# Mutating a helical minibinder against CheW

A glutamate sits on a strand of the chemotaxis protein CheW, offering a negative charge beside a patch of leucines, valines and isoleucines. This site, on CheW from Eubacteriales, was the target of a 68-residue minibinder. Every structure and outcome here was computed, and none was measured.

Target sequence: MEFKPVVCNLDTELYGIDINCVRGIEKTQEIVRVPNTASYIKGIMNLRGDIIPVYSLRQKFGLPDIKGENAQYIIVRIGKMPLAIEVDGVGEIFDADASQVIDAPPIILSEKTKYVDKVVNANGRLILIINIDKLLDDDELYGASALIDAATK

Starting binder: DREYFIRVVLQFLKIMIRLLPEDSKLYRKARRAYEKLKENEEDEEFFDEFQQEVFEFFKEFDEYFKEN

In silico complex, binder last:
């Protein structure tokens, strides 16, 4: 079974997103910040005419917000809604063999981490795989969609 | 590989510790569990004995967020 996560980092921690969910990777972008948005939605970007909500993965994992200009953005689609996932950096696409992929151990299952459902052992490197379809809660999905509607007129 | 499994548990503990209020009892309990397991990361026999504490922590973590 073929599995090719796009590997990204938050500080020294590695995360992966199934390449089949990735629509593009963007570097430094101007973010229109929107205060009082749902949870970890920072605002929006205008990517070649498309309004895309920006989601902070650092804040989702309890890390301080990125203050520098070196953030990168993994563009995904949740249903019909585009989303830019803000990370510290995007590295390789890892070609994972089935023996390197395991389900998240049941002992650690939690409502706050259920969107990490697989782990990859990449030659001793631990990569936590994010299930994009479970990443945003209902309030966040509504908030992101509302931002797009407001900005599109 | 149990050593790999232990490292997965440590990473999830680290994430969960960051999500708890620093002044909560559960935060302090989680930090101690993380530190003990980290110090014995390569000791599989220690992990077998410590698993019940880890299981109880994640159970308490879920209950905390049901109440808050």

The binder met CheW with its first and third helices. Each variant was made from the reference, the best design so far, and compared with it. Mutations always refer to the binder.

## Lys14→Tyr and Phe65→Tyr

This variant underperformed in silico and could not be placed reliably on CheW. Lys14 had formed a salt bridge with the target's Glu13, and Phe65 had rested against its Lys112. Tyrosine cannot replace that charge, though either mutation could have been responsible.

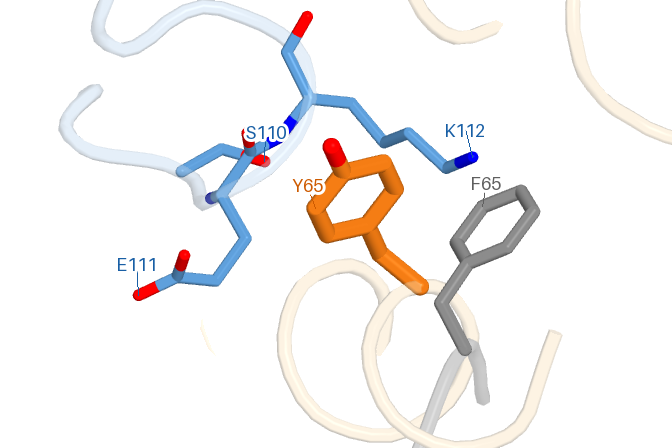
Phe65→Tyr overlaid on the earlier pose, with the old side chain gray, the new one orange and target Ser110, Glu111 and Lys112 blue. Each close-up shows one of several predicted models, with close polar atoms joined by dashes; the description keeps to bonds found in a majority of the models.

## Arg18→Ala and Phe55→Tyr

Predicted binding was greatly reduced, and the pose became uncertain. Arg18 had paired with target Glu13, hydrogen-bonded to the backbone of target Phe61 and lain against Gly62 and Leu63, all beyond alanine's abilities. Phe55 had covered the target's Ile107, so its added hydroxyl may also have hurt.

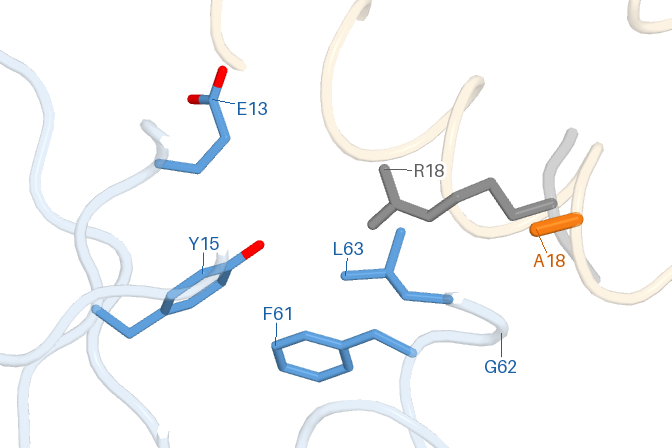
Arg18→Ala with target Glu13, Phe61, Gly62 and Leu63.

## Asp62→Ala

Predicted binding was essentially unchanged. In the third helix, Asp62 had hydrogen-bonded to the target's Ser110 and Glu111 backbone, whereas alanine only grazed Ser110. Those bonds apparently added little, and the starting design remained the reference.

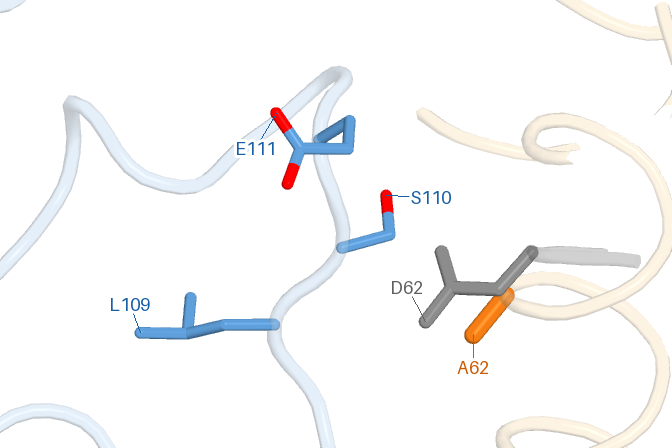
Asp62→Ala with target Leu109, Ser110 and Glu111.

## Arg7→Leu and Val9→Leu

The pair came out ahead in the prediction and became the reference. Leu7 gave up arginine's hydrogen bond to the target's Gly124 backbone, and position 9 still only brushed Ile108. Binder Phe12 gained target Leu109, while Val8 lost Pro105 and Leu126. These shifts do not clearly explain the gain.

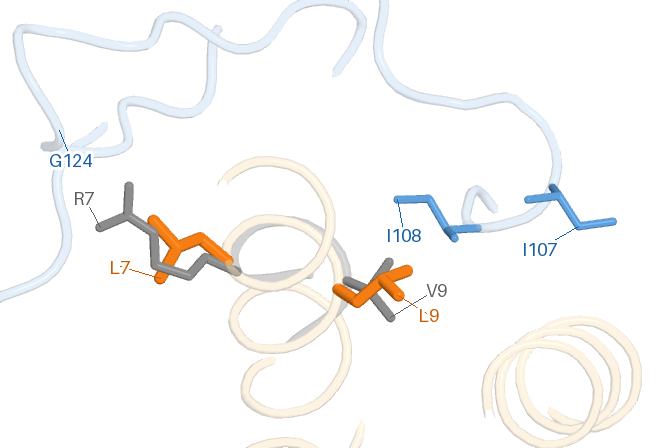
Arg7→Leu and Val9→Leu with target Ile107, Ile108 and Gly124.

## Arg18→Asp

The modelled interaction got weaker. Aspartate held no lasting contact with CheW, and the binder adopted a different pose. A short, negative side chain probably cannot stand in for a long, positive one opposite the target's Glu13.

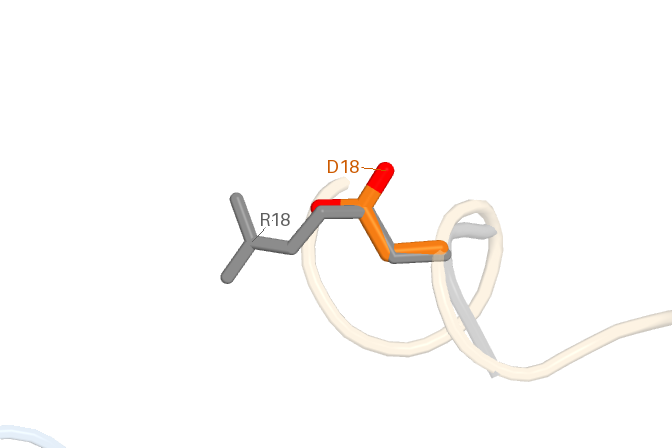
Arg18→Asp, with the old binder overlaid on the new pose and no target residue near enough to draw.

## Ile15→Leu

This variant scored below the reference. Both side chains lay against the target's Phe61, although binder Tyr4 lost touch with target Val119. With hydrophobicity conserved, isoleucine's shape may have mattered, but the contacts leave the cause unclear.

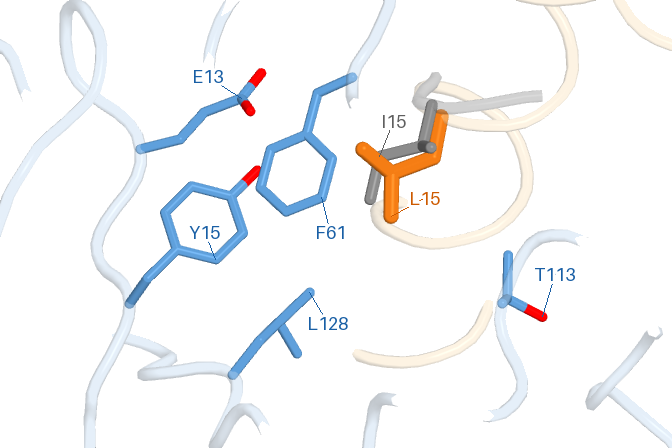
Ile15→Leu with target Glu13, Tyr15, Phe61, Thr113 and Leu128.

## Val8→Arg

The variant fell far behind in the prediction, with no dependable pose. Val8 had sat against the target's Val119 in the hydrophobic patch, which probably offers neither room nor a partner for a large charged group.

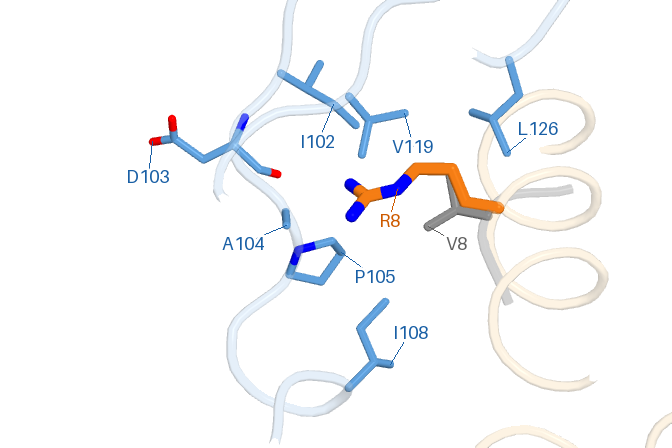
Val8→Arg overlaid on the earlier pose, with target Ile102, Pro105, Ile108, Val119 and Leu126.

## Leu10→Ile and Met16→Asp

Predicted binding improved, and both mutations were carried forward. Position 10 had no stable target contact before or after. Met16 had skimmed the target's Ile108, Ser110 and Thr113, and aspartate skimmed only Thr113. Binder Val8 regained target Leu126 while Tyr4 lost Val119, leaving no obvious source for the improvement.

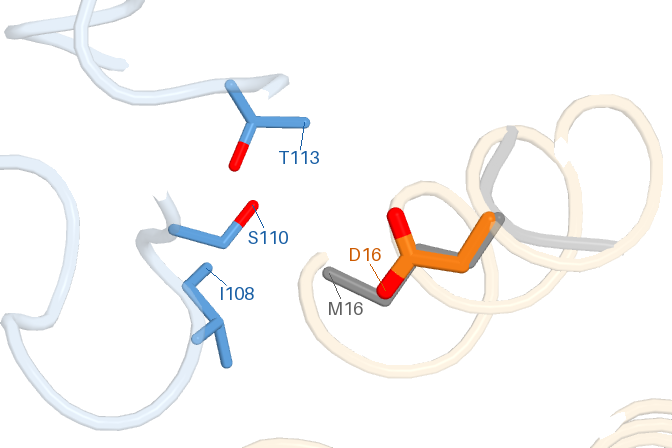
Met16→Asp with target Ile108, Ser110 and Thr113.

## Tyr4→Ile

This variant scored level with the reference and was not kept. Near the start of the first helix, isoleucine leaned on the target's Asn121 as tyrosine had, suggesting that the ring was not essential.

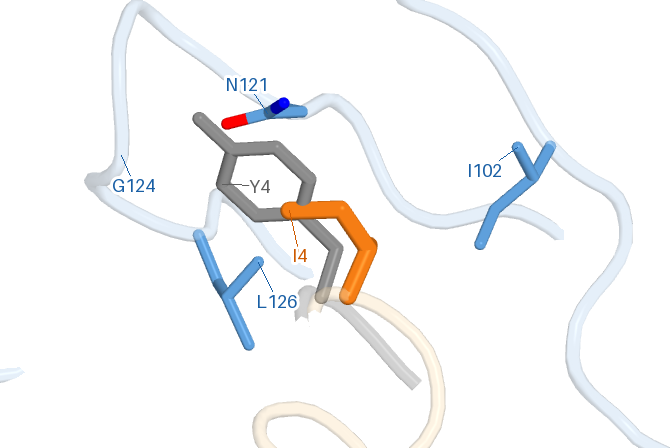
Tyr4→Ile with target Ile102, Asn121, Gly124 and Leu126.

## Leu9→Glu and Phe61→Trp

The pair underperformed badly in silico, and no reliable pose emerged. Leu9 had been just within reach of target Ile108, and the binder's Phe61 had lain against target Ser110 and Lys112. A charge near the hydrophobic patch, an oversized ring, or both could explain the loss.

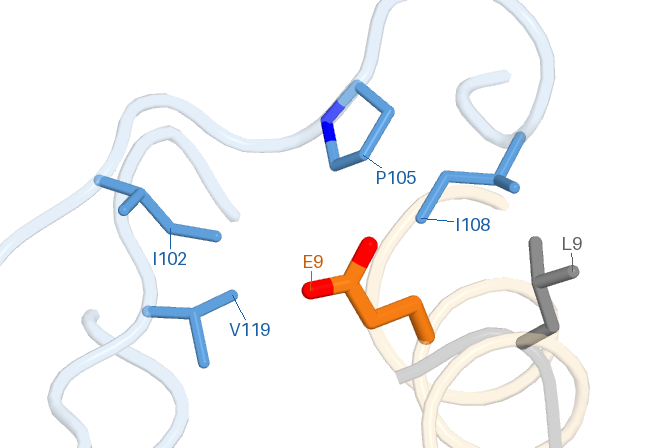
Leu9→Glu overlaid on the earlier pose, with target Ile102, Pro105, Ile108 and Val119.

## Phe12→Val and Phe65→Glu

The modelled interaction became much weaker. Phe12 had spanned the target's Ile108, Leu109, Thr113, Val116 and Leu128, while valine reached only Ile108. Glu65 stayed against target Lys112 and added a hydrogen bond to Ser110, but the binder's Phe61 lost both. An underfilled pocket at position 12 is a plausible cause, though it was not isolated.

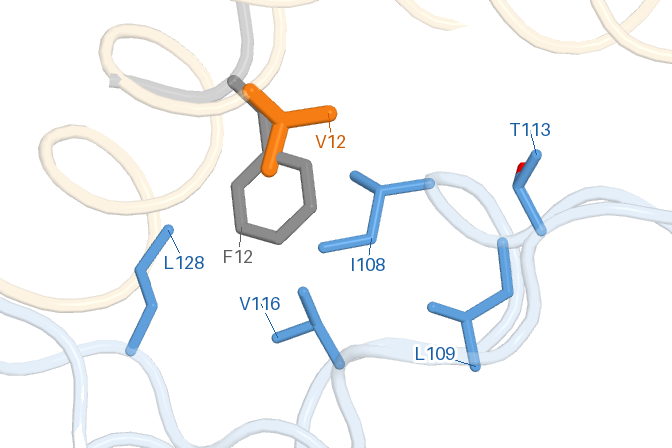
Phe12→Val with target Ile108, Leu109, Thr113, Val116 and Leu128.

## Phe65→Ser

This variant outperformed the reference in silico and replaced it. Serine kept the contact with target Lys112 and hydrogen-bonded to the Glu111 backbone, a bond that binder Asp62 lost. The binder's Asn68 backbone also bonded to Lys112, and its Phe58 gained Ile107. A small polar residue may let the helix end settle against this polar loop.

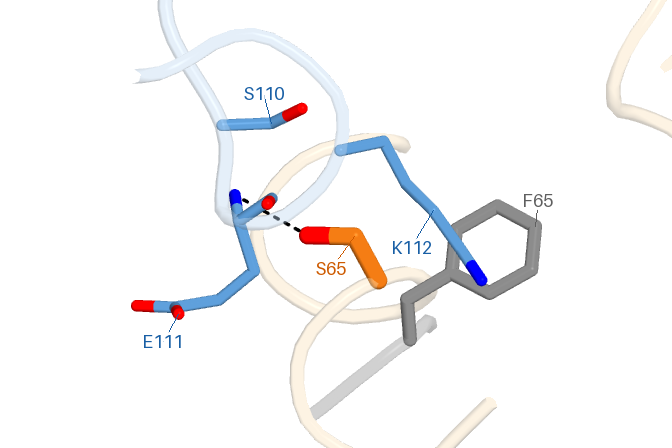
Phe65→Ser with target Ser110, Glu111 and Lys112.

## Phe5→Tyr

Predicted binding stayed about the same, and so the reference stood. Either ring rested on the target's Pro105, so the hydroxyl seemed tolerated, although binder Val8 slipped off target Leu126.

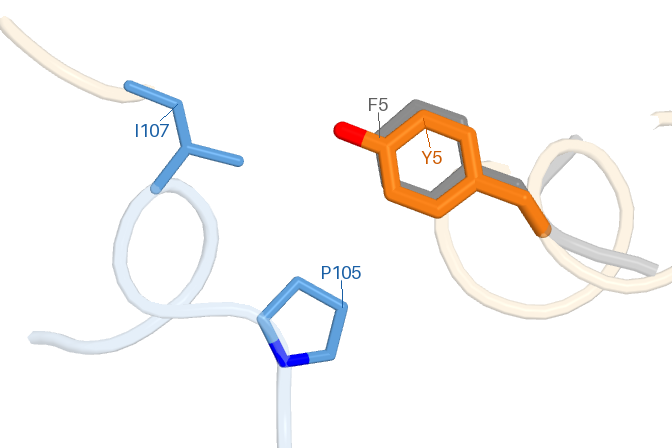
Phe5→Tyr with target Pro105 and Ile107.

## Gln11→Ser and Phe12→Ile

The pair scored far below the reference. Gln11 had hydrogen-bonded to target Glu13 and lain across Leu126 and Leu128, but serine reached only Leu128. Ile12 kept target Ile108 and Val116 while losing Thr113 and Leu128. Shrinking both neighbors probably hollowed out the interface, and their shares cannot be separated.

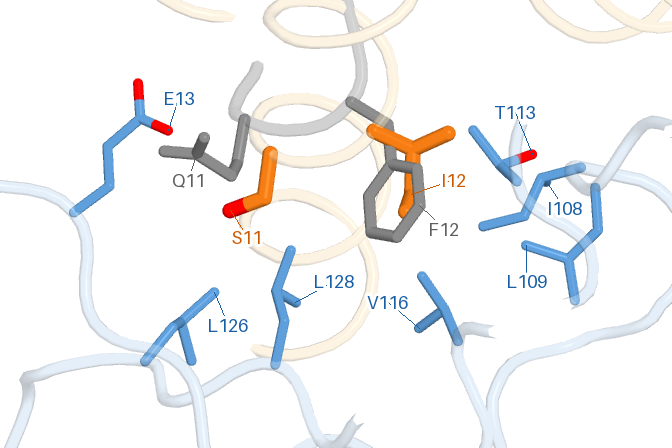
Gln11→Ser and Phe12→Ile with target Glu13, Ile108, Thr113, Val116, Leu126 and Leu128.

## Phe5→Tyr and Leu19→Val

Together, these came out behind in the prediction. Tyr5 still rested on target Pro105. Leu19 had pressed against target Lys112, which valine merely grazed, and binder Ile15 lost target Phe61. Since Phe5→Tyr alone was neutral, the shorter valine was the likely cause.

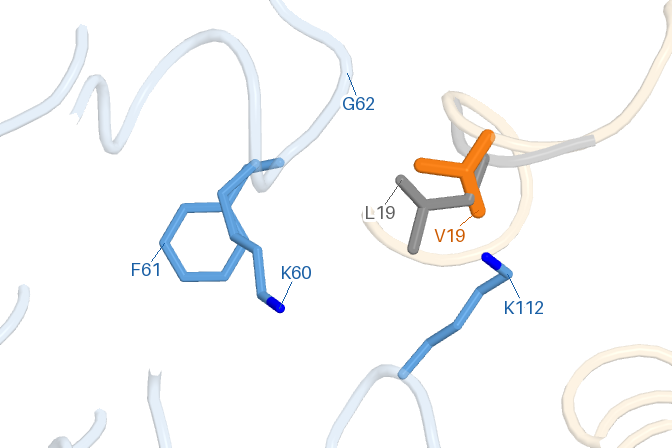
Leu19→Val with target Lys60, Phe61, Gly62 and Lys112.

## Leu9→Val

Restoring the original valine left predicted binding about unchanged, and Leu9 stayed. Both residues only brushed the target's Ile108. This hints that Arg7→Leu supplied the earlier gain, although the rest of the binder had since changed.

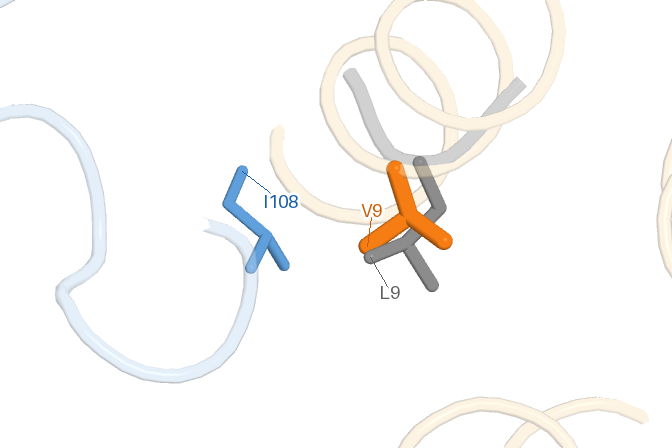
Leu9→Val with target Ile108.

## Lys14→Arg and Leu19→Ile

Predicted binding was reduced. Arg14 kept the positive charge but lost the salt bridge, making only glancing contact with target Glu13. Ile19 still met target Lys112, while binder Phe58 lost Ile107. The missing bridge or the altered branching at position 19 could be responsible.

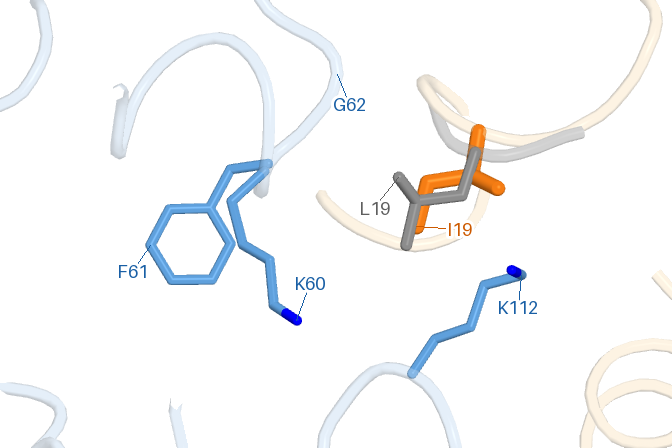
Leu19→Ile with target Lys60, Phe61, Gly62 and Lys112.

## The final design

The best design was the Phe65→Ser variant, which also carried Arg7→Leu, Val9→Leu, Leu10→Ile and Met16→Asp. It came out far ahead of the start in the prediction, with a confidently modelled interface.

Final binder: DREYFILVLIQFLKIDIRLLPEDSKLYRKARRAYEKLKENEEDEEFFDEFQQEVFEFFKEFDEYSKEN

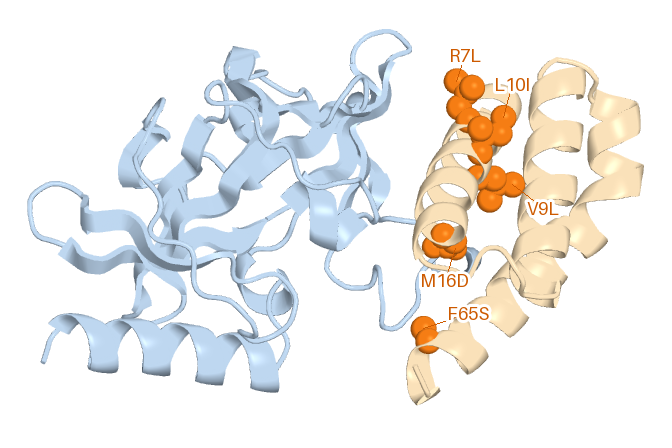
The final complex, with CheW pale blue, the binder pale orange and side chains that differ from the start as orange spheres.

## What CheW wants from a binder

The predictions favor a hydrophobic center on the first helix: a compact Val8 against target Val119, a large Phe12 reaching from Ile108 to Leu128, and Ile15 on target Phe61. Around the target's Glu13, they favor keeping the binder's Gln11, Lys14 and Arg18. The evidence is most direct for positions 8, 15 and 18, which were each mutated alone.

In the final model, the third helix covered target Ile107 with Phe55 and Phe58, and met the Ser110–Lys112 loop with its own Phe61 and a small, polar Ser65. Binder Leu19 also leaned on that lysine. Positions 4, 5, 9 and 62 each tolerated a substitution.

The predictions argue against a bulky charge at position 8, an acid at 18, leucine at 15 and, less directly, smaller side chains at 12 or 19.